The target is the UPF0235 protein KDC27_10895 from an Acidobacteriota bacterium. Its site is a largely helical surface, bordered by loops and a short stretch of strand, and the binder is a 114-residue nanobody. All structures and effects described here are predictions, and none rests on measurement.

Target sequence: MGRITLRVQPGAAKRRVAGKVGEEWKIAVTAPPVDGKANQASIELVAAVCGTAKSSVTLIAGATARRKVFEVEGKTPEELEASFRAAGTSLR

Starting nanobody sequence: QVQLVETGGGLVQPGGSLRLSCTASGFTFNTYLITWYRQAPGKQRELVAVILSALDEINYTDSVRGRFTISRDNTKNMVYLQMNSLKPEDTAVYYCNVGATSSWGQGTQVTVSS

Folding the sequences together gives this model.
């Protein structure tokens, strides 16, 4: 199972994969940063991007931080990176 | 795991058109990233087009932008790649995928030759 570290922007106008901040992908979610709502929205977005069930995605670090680490069952780190590259706006 | 089947390939002259289809059993496309890749002989598999309806995102690699159109029909659980103004450089086996998995189907051959 693979891990990916993401920068998460809660309270955004729309959900998106927002390109990279340094070497890490940034995602935006519309959910506010309260009561785990942004965390759950992030899990759902990761699952959609990676083509897997929400139950296969676990937030393993950074529950209260912008930088969050997700573990995805059944995916390699290379597959995770490729999925975010495909979903991002920079396909070149 | 999810199984995707590609159809619609064929032999076509330069400037011609083809429509590729990607269908699946066991899930709906409406929330997942669906991608088209292609692999030409002797080259690495490359990303061509993506659709992720959950984000209202469609994107293309630069070499096909303006010529290829990805779309979906949720009632038929299908994703399409409309390929117009085909060039010999588009000759490849085309694959669809859910996310960017390492598990690939047989693909559909597209050959553009005069």

Residues are numbered sequentially along each chain, not by an antibody scheme. Every change is made in the binder, on the running best, which is initially the starting design.

Trial 1 is Asn30Thr/Tyr32Phe/Glu57Leu. In CDR1, Asn30 has no steady contact and Tyr32 rests on target Gly51, while Glu57 in CDR2 grazes target Lys14. The result is predicted to be a far better binder, and it becomes the running best. Thr30 remains uninvolved, Phe32 covers target Gly51 and Thr52, and Leu57 meets target Ala87. Added nonpolar contact is a plausible cause, though no single change can be credited.

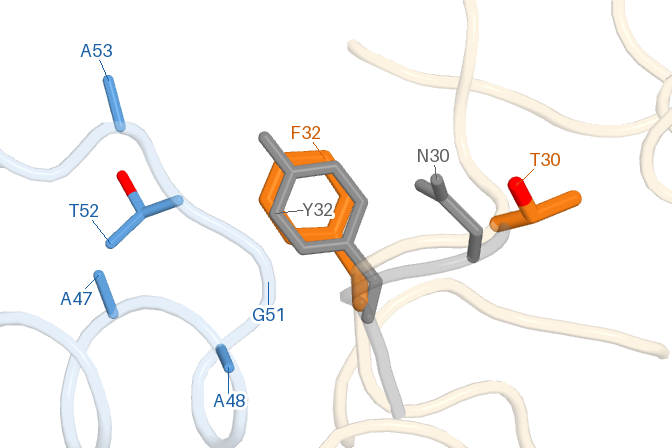
Tyr32Phe and Asn30Thr near target Ala48, Gly51 and Thr52, with old side chains in gray, new ones in orange and target residues in blue. Dashes in these pictures mark polar contacts in a single prediction; only those that persist from model to model count as bonds in the text.

Trial 2, Phe32Tyr/Leu52Asn, replaces the ring on target Gly51 and Thr52 and a CDR2 leucine lying against target Ala48 and Val49. The variant is predicted to bind worse and is dropped. Tyr32 keeps only Gly51, and Asn52 trades its packing for a hydrogen bond to the Ala48 backbone. Binder Leu55 also leaves target Arg15 and Arg16. The new bond apparently cannot offset the lost packing.

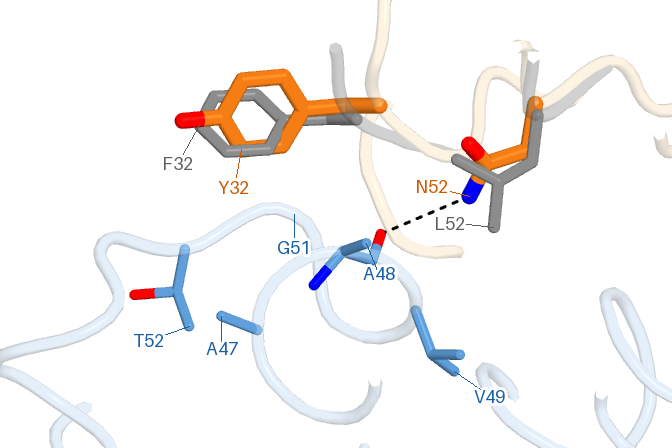
Phe32Tyr and Leu52Asn beside target Ala48, Val49, Gly51 and Thr52.

Trial 3 is Thr31Asn/Leu52Asn/Ala100Tyr. Thr31 brushes target Ala48, and Leu52 covers Ala48 and Val49. Ala100 in CDR3 sits against target Ala82 and Ser83, hydrogen bonding to the latter through its backbone. Benchmarked against the running best, the variant ranks far lower for predicted binding and is discarded. No reliable complex emerges. Since Asn52 still allowed one in trial 2, crowding by the bulky Tyr100 is a reasonable suspicion.

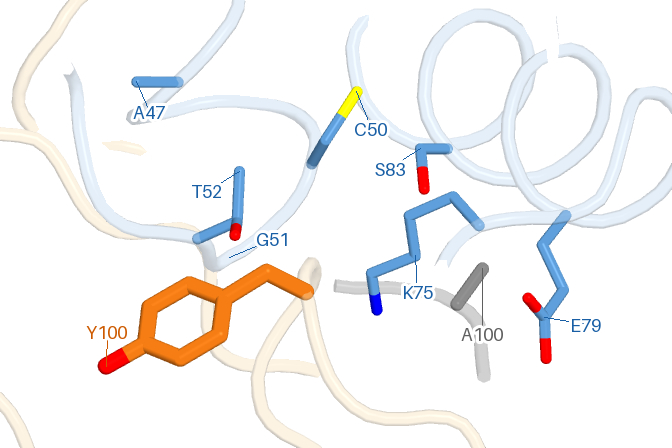
Ala100Tyr, laid onto the earlier design's pose, near target Cys50, Gly51, Glu79 and Ser83.

Trial 4, Phe32Tyr/Val50Met, alters the ring on target Gly51 and Thr52 and the CDR2 valine on target Ala86. This is expected to be a poorer binder and is not kept. Tyr32 holds both contacts, but Met50 lies on target Ala87 instead, and the binder's framework Leu47 loses target Leu91. The longer methionine may disturb its neighbours, although the tyrosine could also contribute.

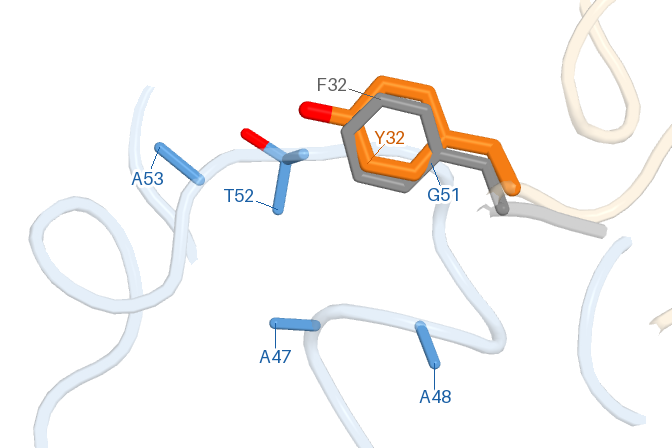
Phe32Tyr near target Ala48, Gly51 and Thr52.

Trial 5, Thr101Ser, removes a methyl group from a CDR3 residue that only skims target Lys75 and Glu79. The variant is predicted to bind better and is carried forward. Ser101 is just as peripheral, but the adjacent Ser102 now packs against Glu79 as well as hydrogen bonding to it. Losing the branch may let the loop settle closer.

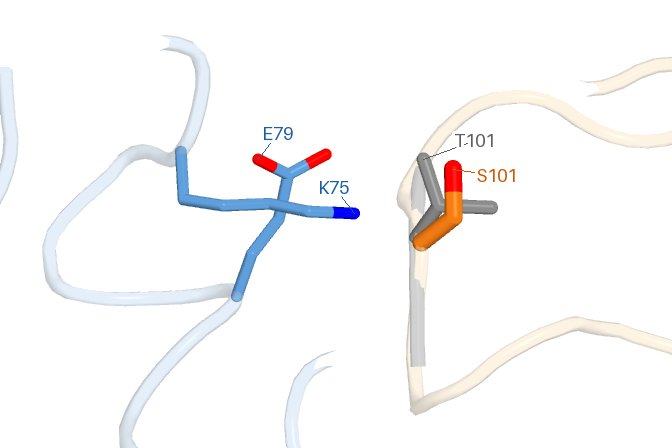
Thr101Ser beside target Lys75 and Glu79.

Trial 6, Leu57Ile, reshapes the side chain resting on target Ala87. Against the running best, it ranks lower for predicted binding, so leucine stays. Ile57 still reaches Ala87, but binder Thr61 loses a hydrogen bond to the backbone of target Arg92. Branching nearer the main chain may subtly shift this segment.

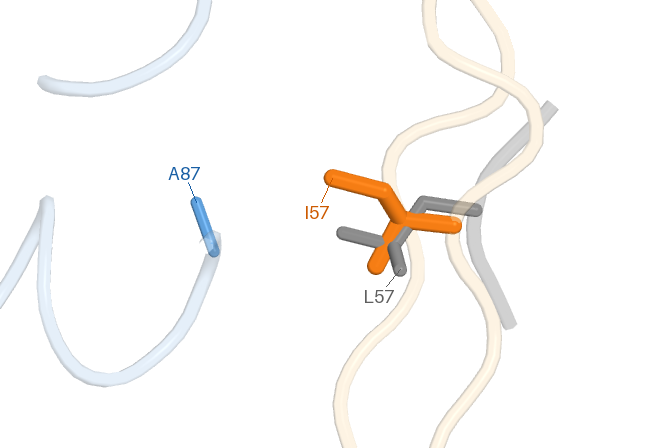
Leu57Ile beside target Ala87.

Trial 7 is Leu33Trp/Ser101His. Leu33 in CDR1 forms a backbone-to-backbone hydrogen bond with target Ala48 and nestles against target Val49 and Ser83, while Ser101 skims target Lys75 and Glu79. The result is predicted to be a far poorer binder and is set aside. The complex cannot be modelled with confidence. Tryptophan may be too large for this central position, though histidine may share the blame.

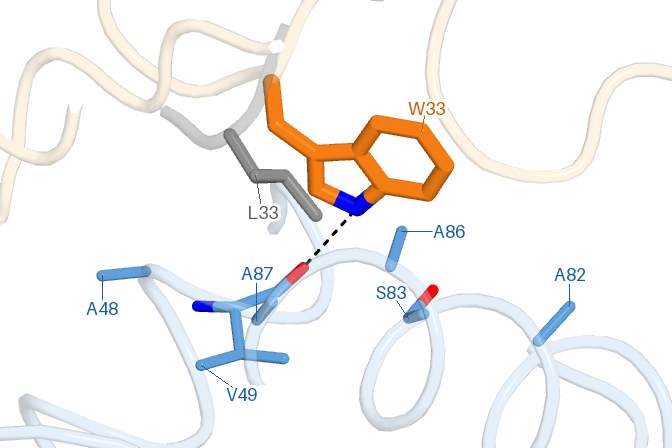
Leu33Trp among target Ala48, Val49, Ser83 and Ala87.

Trial 8, Ser102Pro, replaces a CDR3 serine that touches target Glu79 and hydrogen bonds to it through both backbone and side chain. The variant is expected to bind far worse and is dropped. Pro102 still touches Glu79, but has neither a backbone NH nor a hydroxyl to donate, which likely explains much of the loss. The backbone bond to target Ser83 also passes from binder Ala100 to Gly99, suggesting a rearranged loop.

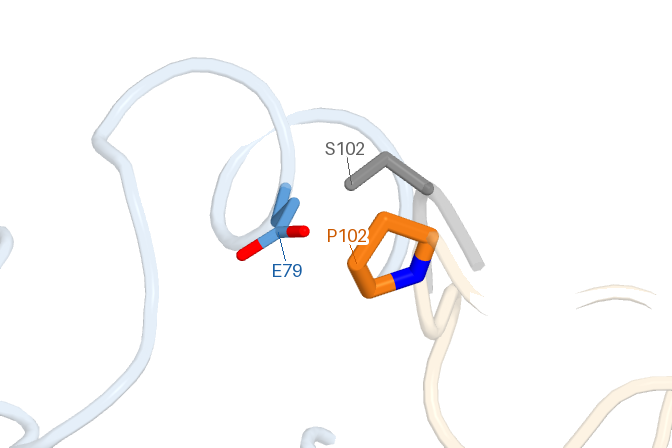
Ser102Pro beside target Glu79.

Trial 9, Phe32Tyr/Ser102Phe, changes the ring on target Gly51 and Thr52 and the serine bonded to target Glu79. Compared with the running best, it ranks lower for predicted binding and is not kept. Tyr32 loses Thr52. Phe102 retains the backbone bond and spreads over target Glu78, Glu79 and Ala82, but cannot make the side-chain bond. An aromatic ring may suit this acidic patch less than a hydroxyl, though the two changes are not separated.

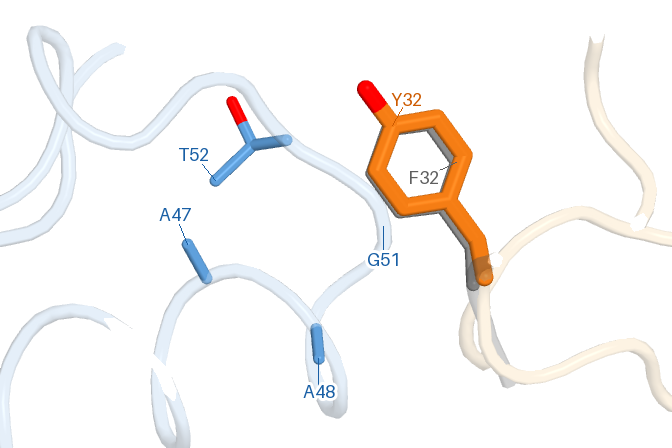
Phe32Tyr near target Ala47, Ala48, Gly51 and Thr52.

Trial 10 is Thr31Asn/Ala100Gly. Thr31 grazes target Ala48, and Ala100 lies against target Ala82 and Ser83, with a backbone bond to Ser83. This is predicted to be a better binder, and both changes enter the running best. Asn31 has no steady partner, Gly100 only brushes target Glu79, Ala82 and Ser83, and binder Thr61, Asp62 and Val98 lose contacts. The contacts do not explain the gain, although glycine might relieve a tight fit.

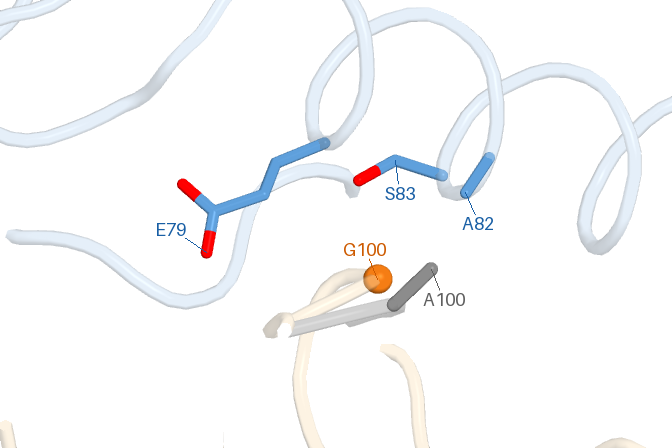
Ala100Gly beside target Glu79, Ala82 and Ser83.

Trial 11 is Phe32Arg/Leu33Phe/Val50Ile. Phe32 covers target Gly51 and Thr52, Leu33 bonds to target Ala48 and sits among Val49, Ser83 and Ala87, and Val50 grazes target Ala86. The variant is predicted to bind far worse and is discarded. No dependable pose is found. A charge on an uncharged patch and extra bulk at the centre are both plausible causes.

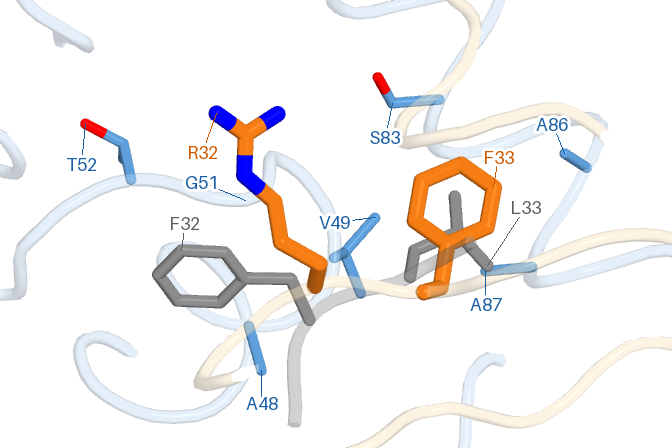
Leu33Phe and Phe32Arg near target Val49, Gly51, Thr52, Ser83 and Ala87.

Trial 12, Phe32Gln/Gly99Val, replaces the ring on target Gly51 and Thr52 and a CDR3 glycine lightly touching target Val49, Cys50, Gly51, Lys75, Glu79 and Ser83. Benchmarked against the running best, it ranks far lower for predicted binding and is dropped. Its placement on the target is uncertain. So enclosed a glycine may have no room for a side chain, and the aromatic contact is removed as well.

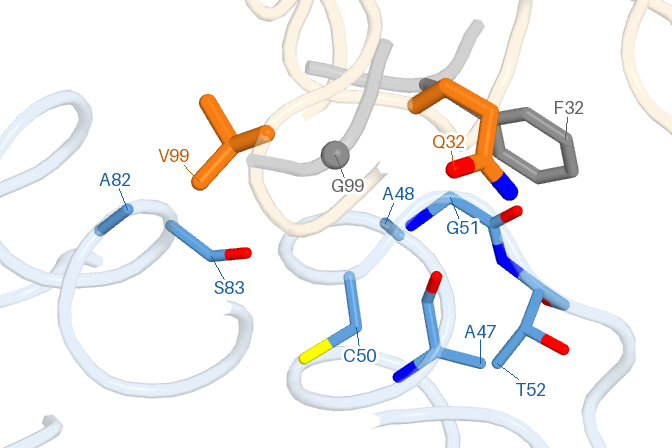
Gly99Val and Phe32Gln, laid onto the earlier design's pose, near target Cys50, Gly51, Thr52 and Ser83.

Trial 13, Thr35Tyr, enlarges a CDR1 residue that just reaches target Ala86. The result is expected to be a far poorer binder and is not kept. Tyr35 presses on Ala86 and hydrogen bonds to the backbone of target Ala87, but the nanobody shifts. Despite new contacts with target Ser90 and Leu91, binder Leu33 loses Ser83, Leu47 loses Leu91 and Leu52 loses Val49. The ring seems to wedge the binder out of its seat.

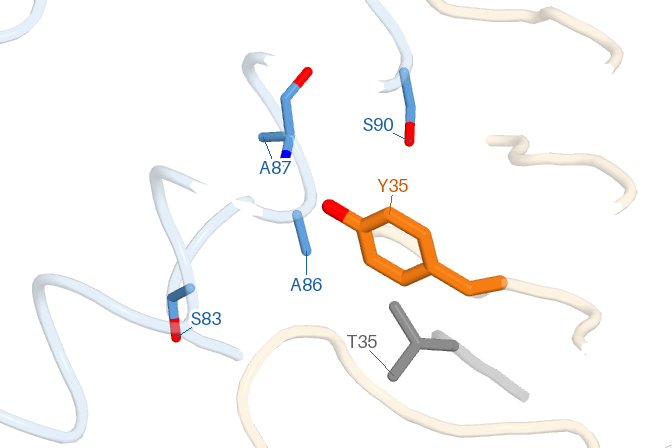
Thr35Tyr near target Ser83, Ala86, Ala87 and Ser90.

Trial 14 is Leu52Pro/Leu57Asn/Gly100Asp. Leu52 covers target Ala48 and Val49, Leu57 rests on target Ala87, and Gly100 brushes target Glu79, Ala82 and Ser83. The variant is predicted to bind far worse and is set aside. No credible complex results. Two nonpolar anchors are replaced while an acid is introduced near Glu79, and any of these could be responsible.

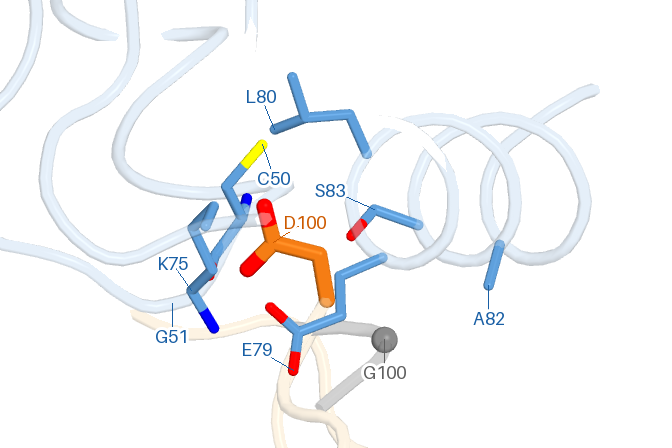
Gly100Asp, laid onto the earlier design's pose, near target Lys75, Glu79, Ala82 and Ser83.

Trial 15 is Phe32Thr/Leu33Met/Leu55Tyr. Phe32 lies on target Gly51 and Thr52, Leu33 meets target Ala48, Val49, Ser83 and Ala87, and Leu55 in CDR2 leans on target Arg15, Arg16 and Leu45. Against the running best, it ranks lower for predicted binding and is dropped. Met33 preserves the leucine's contacts, but Thr32 keeps only Gly51 and Tyr55 has no steady partner. Binder Asp56 gains a salt bridge to Arg15, while Leu52, Ala54 and Leu57 lose contacts, suggesting a loosened CDR2.

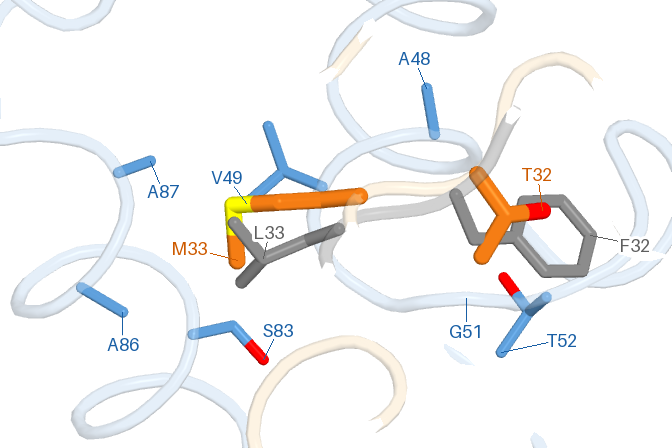
Leu33Met and Phe32Thr near target Val49, Gly51, Thr52, Ser83 and Ala87.

Trial 16, Thr35Ile/Gly100Asp, alters two light contacts, Thr35 with target Ala86 and Gly100 with target Glu79, Ala82 and Ser83. This is predicted to be a far poorer binder and is discarded. Again the pose is unreliable. Asp100, shared with trial 14, may be both cramped and repelled by Glu79.

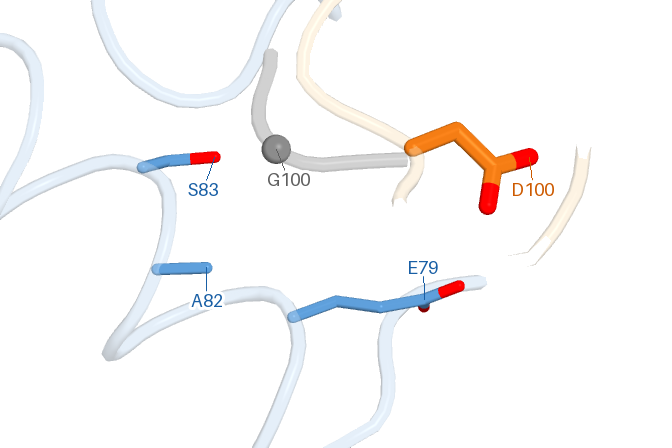
Gly100Asp beside target Glu79, Ala82 and Ser83.

Trial 17 is Phe32Val/Leu55Ser/Asn59Leu. Phe32 covers target Gly51 and Thr52, Leu55 meets target Arg15, Arg16 and Leu45, and Asn59 in CDR2 rests on target Leu91. The variant is expected to bind far worse and is not kept. Val32 retains only Gly51, Ser55 disengages, and Leu59 merely grazes target Ala86 and Ala87. The salt bridge from binder Asp56 to Arg15 reappears, but seemingly cannot repay packing lost at all the changed positions.

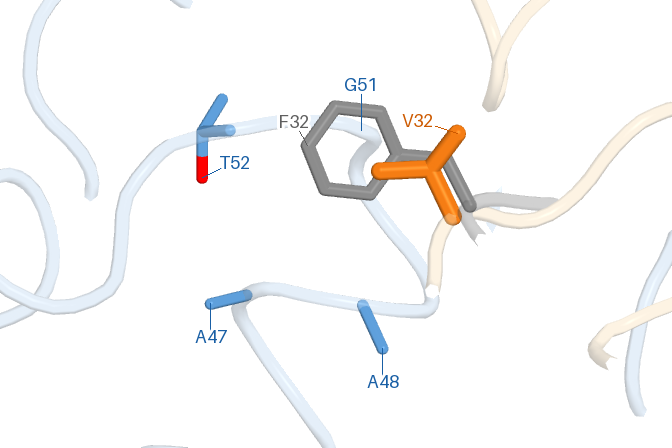
Phe32Val near target Ala47, Ala48, Gly51 and Thr52.

Trial 18, Leu55Tyr/Ser101Asn, replaces the leucine on target Arg15, Arg16 and Leu45 and the serine skimming target Lys75 and Glu79. Compared with the running best, it ranks lower for predicted binding and is dropped. Asn101 behaves like the serine, whereas Tyr55 only brushes target Lys14. Binder Asp56 and Leu57 take up Arg15 and Arg16, but Ala54 loses its backbone bond to Arg15, and Leu33 and Leu52 lose packing. This echoes trial 15 and points to position 55.

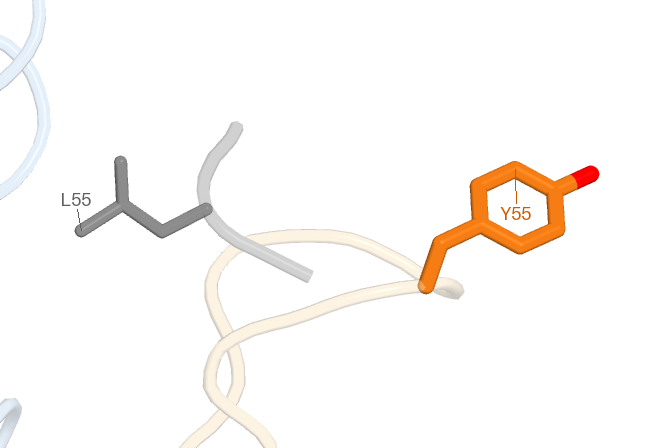
Leu55Tyr, with the old binder laid onto the new pose and no target residue close enough to be drawn.

Trial 19, Thr35Ile, changes only the threonine grazing target Ala86. It is predicted to be on par with the running best, which stays in place. Ile35 packs against Ala86 and binder Asp62 gains contact with target Arg92, while Leu33 loses target Ala87, so the effects may cancel. Modest growth here seems tolerable, which implicates Asp100 in trial 16.

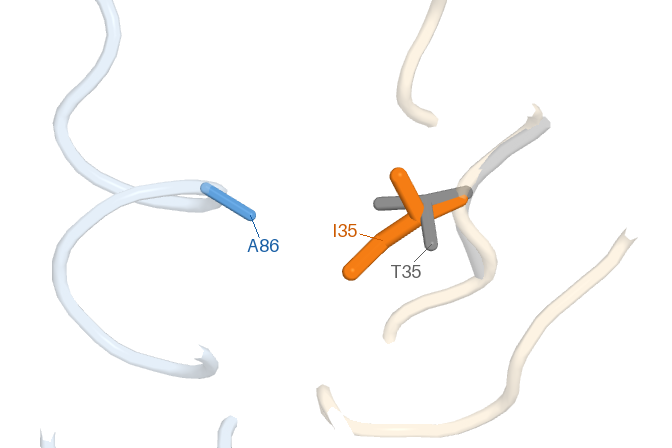
Thr35Ile beside target Ala86.

The best design overall is that of trial 10, carrying Asn30Thr/Thr31Asn/Tyr32Phe/Glu57Leu/Ala100Gly/Thr101Ser. It is predicted to bind far better than the starting design, with a confidently modelled interface.

Final nanobody sequence: QVQLVETGGGLVQPGGSLRLSCTASGFTFTNFLITWYRQAPGKQRELVAVILSALDLINYTDSVRGRFTISRDNTKNMVYLQMNSLKPEDTAVYYCNVGGSSSWGQGTQVTVSS

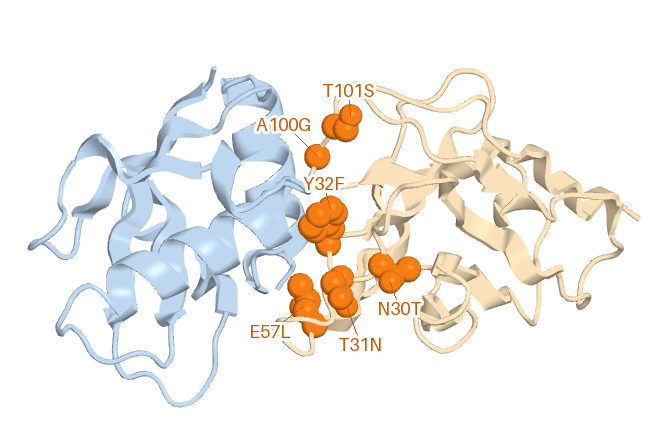
The whole final complex, with the target in pale blue, the binder in pale orange and side chains that differ from the start as orange spheres.

The predictions favor a closely fitted, largely nonpolar binder surface. Phe32 covers target Gly51 and Thr52, and Leu33 sits among target Val49, Ser83 and Ala87 while its backbone bonds to Ala48. Leucines also serve at binder position 52 against target Ala48 and Val49, at 55 against Arg15, Arg16 and Leu45, at 57 against Ala87, and at 47, alongside Asn59, against Leu91. Polar contacts line the edges, where the Ala54 backbone bonds to target Arg15 and Asp62 pairs with target Arg92, although binder Arg65 brings a like charge nearby. In CDR3, the predictions favor small residues, with glycine at 99 and 100, serine at 101, and a serine at 102 able to donate hydrogen bonds to target Glu79.

The clearest things to avoid are tyrosine at binder position 35, aspartate at 100, proline at 102 and, less severely, isoleucine at 57. Aromatic bulk at 33 or 100, a side chain at 99, and replacement of Phe32, Leu52 or Leu55 also accompany poorer predicted binding, though only in combination with other changes. On this target, a new hydrogen bond or salt bridge appears to be a poor trade for disturbed packing.